# Nanobody replacements at a helical face of a Pseudoalteromonas rubra carrier protein

The modelled nanobody covered a largely helical surface of the target, a carrier domain-containing protein from Pseudoalteromonas rubra, where acidic, polar and hydrophobic side chains lie close together. All structures and binding outcomes described here were computational estimates, and none was measured.

Target sequence: MKSEIENLPFYRVLCEAIENVQAESLSVFTSLESEDDLHNMSIQRLGLDSVQIFELVGNIEDLFSITLSDAQVFECKTLGELRSLCEENGVC

Starting nanobody: QVQLVESGGGVVQAGGSLRLSCAASGSTFSRRAMAWYRQAPGNVRRLVAAIGHRSGFTNYEDSVRGRFTISRDNAENTVSLQMNSLKPEDTAIYYCNVGVYDPEEGKLYRSWGQGTQVTVSS

Computed backbone of the complex, before any changes:
């Protein structure tokens, strides 16, 4: 894991949220080499069903103290799109 | 402790309808997604429909989209599944579930009801 990724607030929150929902999904991140690799990663690679996605969103909301639209989250295809949605709602 | 009780299952002819209901007790679910899963004999449980806590946004397995409708009543702490145009392939035990946070382990797990049998005859 490259240090540029480890220090992203989005990455730290995402990992904590995934751990709370399905820790096994964290294994997809072992090969990340760049911020672009993270942002281009498909959300579907997390292997979460729709209920787990709802719960992931709730954890992200709690950790960042923000509110996200469920409809907009379900429109996101990549982790980069999810990060952008968080930034639009007050996260750096 | 969360308790989930499903009802409304039964035997119905193909093309018919059933409405499942699930009552939840023991905690508020205003921040928790609720869902219906089903398990056919010899198979794993699979998601059928889910509904979000805040917006009421819904998502469905492709094979039931347009035929099944999930809904929730937060005041009554219930989730329902209206099943129309039933097919023999819909025969299964249907389970409702909700996420429950375990503070000791610091993670979410799914609490399940005991299930209700739906049998669709041809």
């Amino acid at each position: 894991m490259k240090s540029e990724i480890e220090n992203l607030p989005f990455y730290r929150v995402l990992c904590e949220a995934i751990e709370n929902v399905q820790a096994e999904s964290l294994s997809v991140f072992t090969s990340l080499e760049s911020e672009d690799d993270l942002h281009n990663m498909s959300i579907q690679r997390l292997g979460l069903d729709s209920v787990q996605i709802f719960e992931l969103v709730g954890n992200i909301e709690d950790l960042f103290s923000i509110t996200l639209s469920d409809a907009q989250v379900f429109e996101c295809k990549t982790l980069g799109e999810l990060r952008s949605l968080c930034e639009e709602n007050g996260v750096c | 402790q969360v308790q989930l009780v499903e009802s409304g299952g039964g035997v119905v002819q193909a093309g018919g309808s059933l409405r499942l209901s699930c009552a939840a007790s023991g905690s508020t679910f205003s921040r928790r997604a609720m869902a219906w899963y089903r398990q056919a004999p010899g198979n794993v449980r699979r998601l059928v429909a889910a509904i979000g806590h805040r917006s009421g946004f819904t998502n469905y397995e492709d094979s039931v989209r347009g035929r099944f409708t999930i809904s929730r009543d937060n005041a009554e702490n219930t989730v329902s599944l209206q099943m129309n145009s039933l097919k023999p392939e819909d025969t299964a035990i249907y389970y409702c579930n909700v996420g429950v946070y375990d503070p000791e382990e610091g993670k979410l797990y799914r609490s399940w009801g005991q299930g209700t049998q739906v049998t669709v005859s041809s």

Residues were numbered sequentially along each chain, without an antibody numbering scheme. Each trial altered the binder and was compared with the template, the best design up to that point. The first template was the starting nanobody, which could not be placed reliably on the target.

## The binder's CDR loops

Trial 1 combined Arg54Ile and Phe57Tyr in CDR2, and predicted binding was weaker. Neither the template nor the variant had a dependable pose, so contacts offered no explanation, and the effects of the replacements could not be separated.

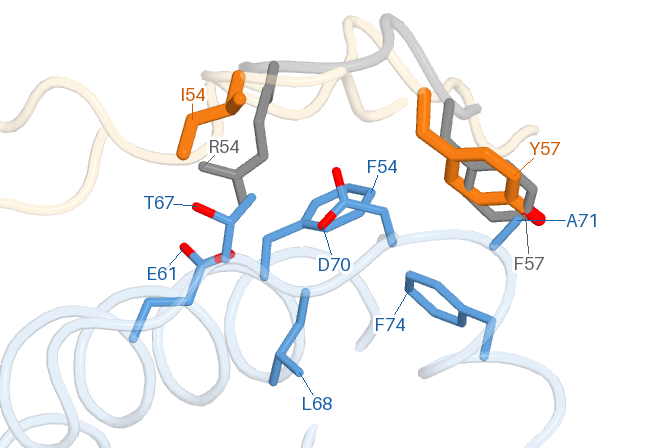
Arg54Ile and Phe57Tyr with target residues including Phe54, Glu61 and Asp70; in all close-ups, old side chains are gray, new ones orange and target residues blue. These views use one predicted model apiece and draw its polar contacts as dashes; some don't hold up in repeat predictions, and the text doesn't count them.

Leu108Ile in CDR3, trial 2, left predicted binding about the same. This replacement moved a branch point while preserving size and hydrophobicity. The binder's placement remained uncertain, and leucine was kept.

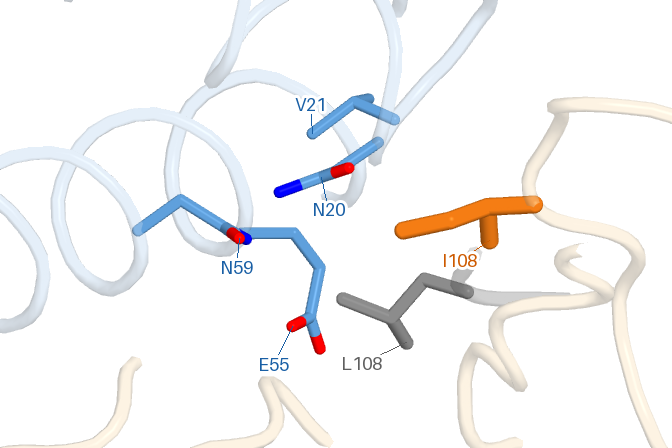
Leu108Ile with target Asn20, Val21, Glu55 and Asn59.

In trial 3, Arg32Lys in CDR1 was predicted to impair binding. Lysine preserved the positive charge, but without a credible pose the loss could not be traced to a contact.

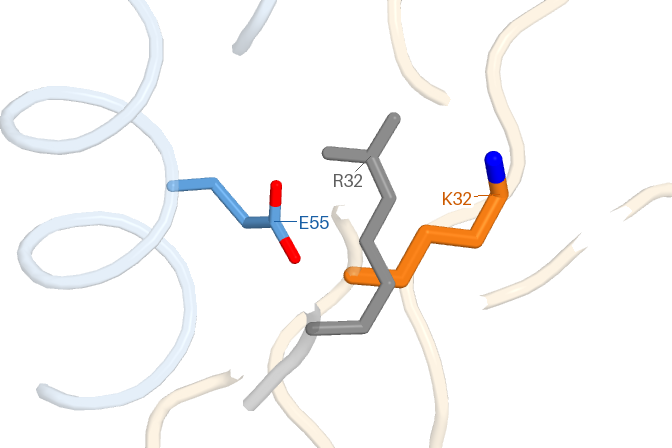
Arg32Lys with target Glu55.

Trial 4 paired Arg32Asn in CDR1 with Gly106Arg in CDR3, and predicted binding was stronger. A defined pose emerged, in which binder Arg106 formed a salt bridge with target Glu16 and binder Asn32 made no consistent contact. The charge pair was a plausible contributor, although neither replacement was tested alone. Both entered the template.

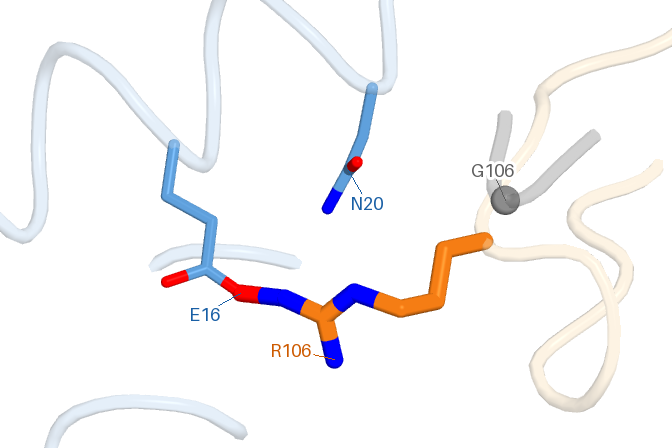
Gly106Arg with target Glu16 and Asn20.

## The region around target Phe54 and Asp70

Phe57Val in CDR2 weakened predicted binding in trial 5. The template's phenylalanine had rested against target Phe54, Asp70, Ala71 and Phe74, whereas the valine variant lacked a reliable pose. The smaller side chain probably could not cover this partly aromatic patch as well.

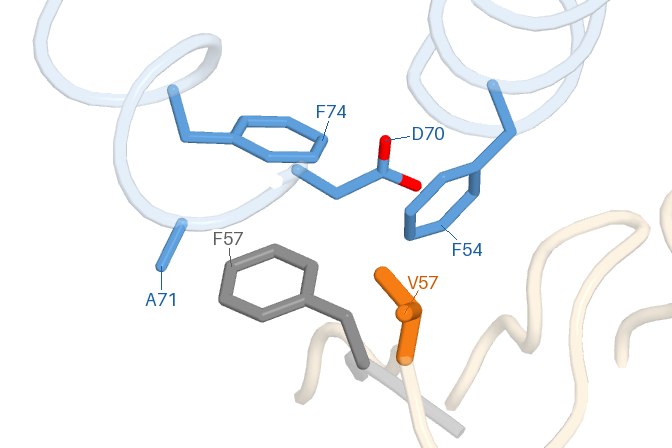
Phe57Val with target Phe54, Asp70, Ala71 and Phe74.

Trial 6 introduced Gly52Arg in CDR2, which was predicted to improve binding. Glycine had only grazed target Phe54 and Asp70. Arginine packed against both and against target Val57, and formed salt bridges with target Glu61 and Asp70. Binder Arg54 also gained a salt bridge with target Asp62. A long side chain with a positive tip apparently suited this hydrophobic surface bordered by acids, and Arg52 was carried forward.

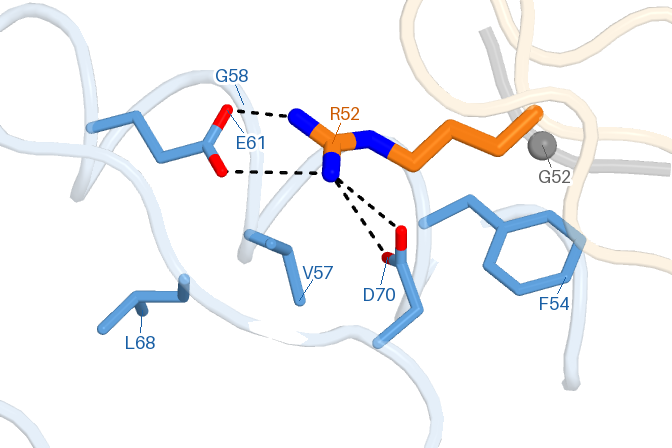
Gly52Arg with target Phe54, Val57, Gly58, Glu61, Leu68 and Asp70.

With Asn32Ile in CDR1, trial 7, predicted binding became stronger. Asparagine had made only marginal contact with target Glu55, while isoleucine packed against Glu55 and Gly58, probably fitting the helix surface more closely.

Other contacts shifted as well. Binder Arg54 gained a salt bridge with target Asp70 and a hydrogen bond to the backbone of target Leu68, and binder Tyr101 settled against target Asn59. Binder Arg31 lost its polar contacts with target Asn59 and Asp62, and binder Ala33 lost a backbone hydrogen bond to target Glu55. The benefit may therefore have extended beyond local packing. Ile32 joined the template.

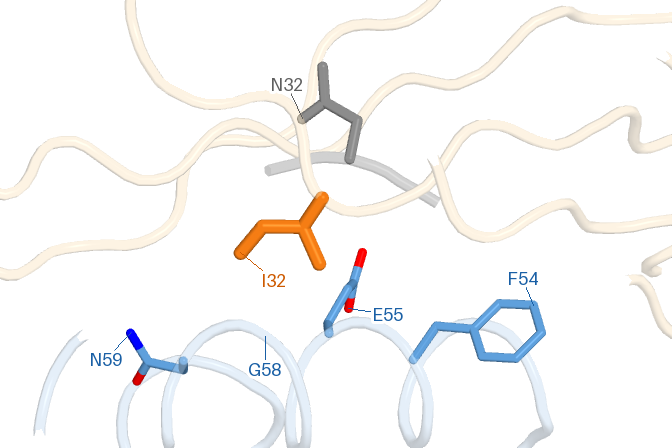
Asn32Ile with target Phe54, Glu55, Gly58 and Asn59.

Phe57Asp in CDR2 made little difference to predicted binding in trial 8. Of the phenylalanine's target partners, Phe54, Asp70, Ala71 and Phe74, aspartate retained only Asp70, bringing like charges together. Binder Arg54 lost its salt bridge with that residue but packed against target Glu61, and binder Asn59 met target Phe54. These gains may have compensated, but the contacts did not clearly explain the tolerance. Phenylalanine stayed.

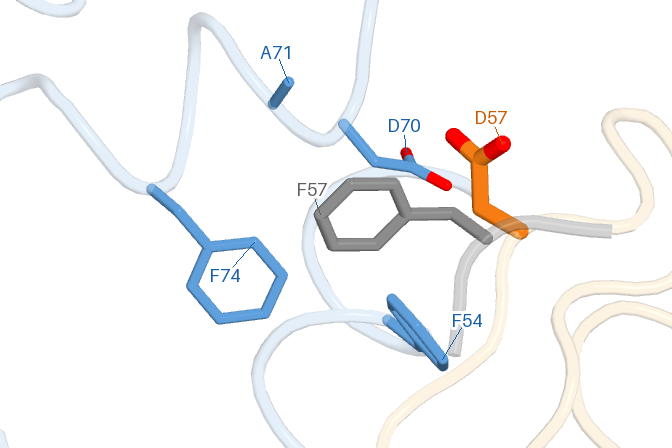
Phe57Asp with target Phe54, Asp70, Ala71 and Phe74.

In trial 9, Thr58Phe in CDR2 gave essentially unchanged predicted binding. The ring merely brushed target Phe54, as threonine had, and binder Ala33 lost its packing against that residue. The extra bulk seemed to find little surface to cover and was not adopted.

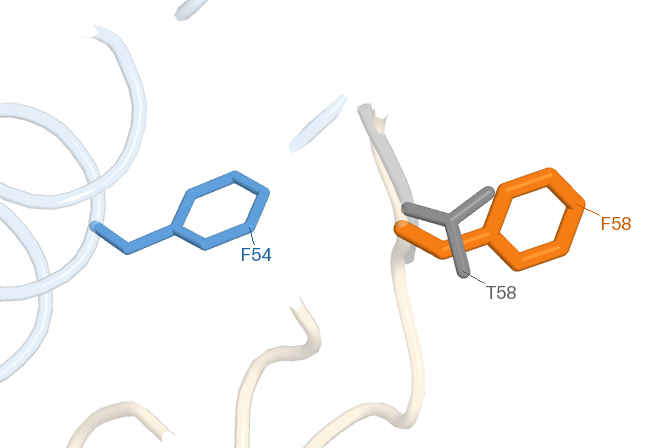
Thr58Phe with target Phe54.

Trial 10 combined Arg52Tyr in CDR2 with Arg106Thr in CDR3, and predicted binding was much weaker. In the template, binder Arg52 had formed salt bridges with target Glu61 and Asp70, and binder Arg106 with target Glu16. The variant could not be positioned with confidence. Loss of these charge pairs was a likely cause, although the share of each replacement remained unknown.

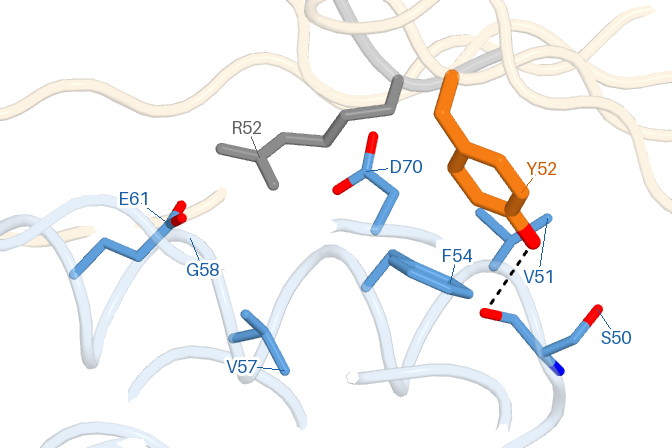
Arg52Tyr with target residues including Phe54, Val57, Glu61 and Asp70.

Phe57Gly in CDR2, trial 11, was predicted to impair binding severely. No side chain remained to cover target Phe54, Asp70, Ala71 and Phe74, and no dependable pose was found. Lost packing and a more flexible backbone may both have contributed.

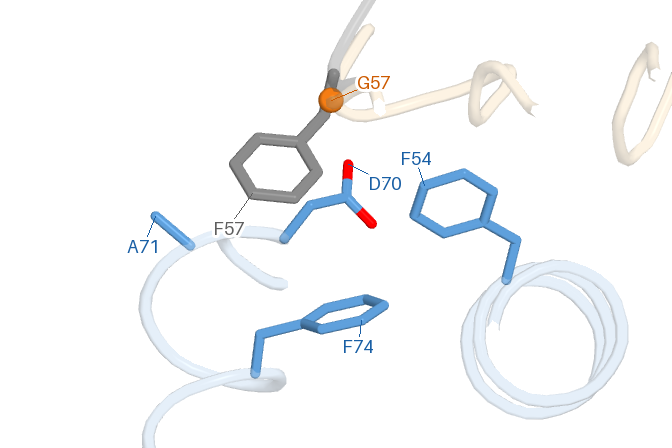
Phe57Gly with target Phe54, Asp70, Ala71 and Phe74, with the variant laid onto the template's pose.

## The surface from target Glu55 to Phe74

Predicted binding fell sharply with Arg110Tyr in CDR3, trial 12. Arginine had formed a salt bridge with target Glu55 and a hydrogen bond to the backbone of target Val21. Tyrosine hydrogen-bonded to Glu55 and packed against target Val51, but lacked the charge.

The pose also shifted. Binder Ile32 left target Gly58, binder Ala50 left target Phe54, and binder Leu47 moved from target Val51 to Ser50. New packing elsewhere evidently did not compensate, suggesting that the arginine had helped hold the binder in position.

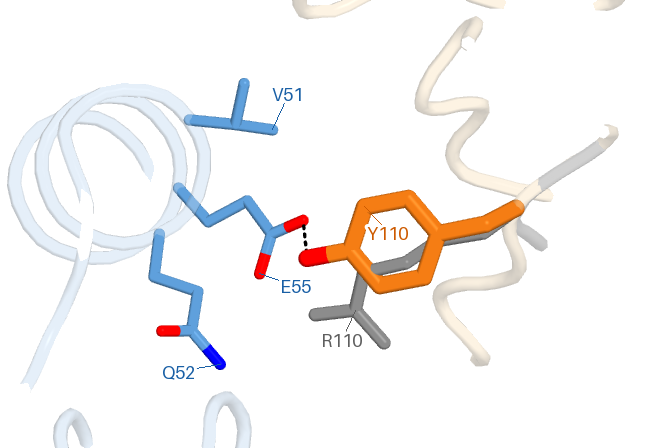
Arg110Tyr with target Val51, Gln52 and Glu55, with the old binder laid onto the new pose.

Trial 13 tested Asn97Asp at the base of CDR3, and predicted binding was weaker. Asparagine had lightly touched target Val51. Aspartate, although similar in shape, placed a negative charge near target Glu55, making repulsion the likely explanation.

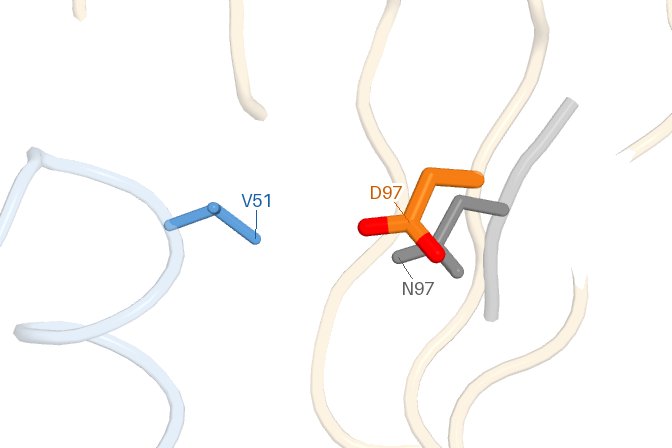
Asn97Asp with target Val51.

Gly99Ser in CDR3 was predicted to improve binding in trial 14. Glycine had scarcely reached target Glu55, whereas serine packed against it and formed a hydrogen bond. The small hydroxyl group apparently supplied a partner for the carboxylate without crowding it. Ser99 became part of the template.

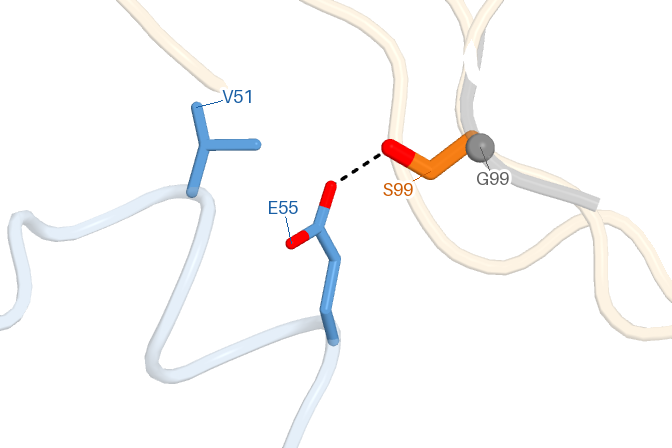
Gly99Ser with target Val51 and Glu55.

Trial 15 repeated Phe57Asp in CDR2, now alongside binder Ser99, and predicted binding was far weaker. The phenylalanine had still covered target Phe54, Asp70, Ala71 and Phe74, and the variant had no reliable pose. Lost packing and repulsion from Asp70 were plausible causes, but did not explain why trial 8 had tolerated the same replacement. That tolerance appeared to depend on the template or on uncertainty in the prediction.

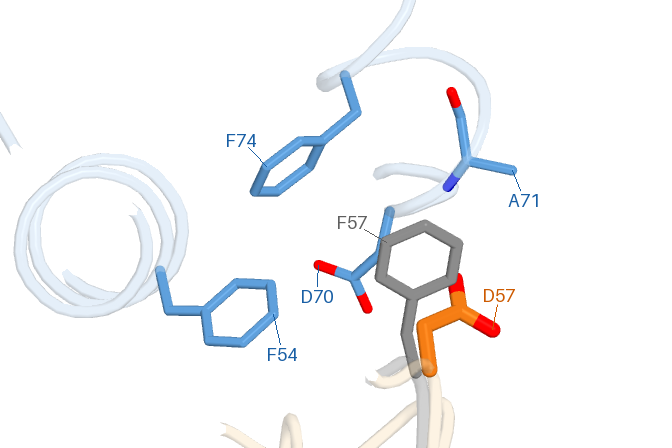
Phe57Asp with target Phe54, Asp70, Ala71 and Phe74, with the variant laid onto the template's pose.

In trial 16, Tyr101Phe in CDR3 had no clear effect on predicted binding. The ring still packed against target Asn59 and Asp62 and additionally reached target Leu63, while binder Ala33 and Leu108 lost packing against target Phe54 and Val21, respectively. The hydroxyl group seemed dispensable, but tyrosine was retained.

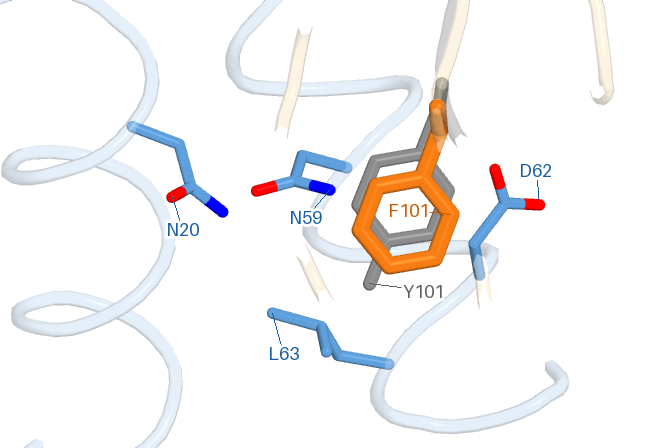
Tyr101Phe with target Asn20, Asn59, Asp62 and Leu63.

## The whole interface

The best design came from trial 14 and differed from the start by Arg32Ile, Gly52Arg, Gly99Ser and Gly106Arg. Its predicted binding was far stronger than that of the starting nanobody, although the modelled interface was only moderately confident.

Final nanobody: QVQLVESGGGVVQAGGSLRLSCAASGSTFSRIAMAWYRQAPGNVRRLVAAIRHRSGFTNYEDSVRGRFTISRDNAENTVSLQMNSLKPEDTAIYYCNVSVYDPEERKLYRSWGQGTQVTVSS

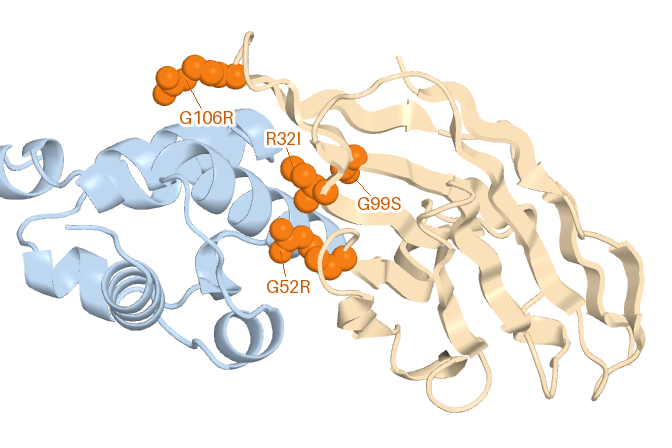
The final complex, with the target pale blue, the binder pale orange and the side chains that differ from the start shown as orange spheres.

The predictions favored positive side chains facing the target's acids: binder Arg52 and Arg54 at Glu61 and Asp70, binder Arg106 at Glu16, and binder Arg110 at Glu55. A small hydrogen-bond donor at binder position 99 also suited target Glu55.

Between these charge pairs, the models favored close packing, with binder Phe57 over target Phe54, Ala71 and Phe74, binder Ile32 against target Gly58, and either aromatic ring tested at binder position 101. Framework residues Tyr37 and Leu47 covered target Val51, but were never varied.

The predictions argued against neutral replacements for the salt-bridging arginines, with the evidence clearest at binder position 110. They also disfavored an acid at binder position 97 and, despite one tolerated case, smaller or acidic side chains at binder position 57. Added bulk at binder position 58 brought no predicted benefit.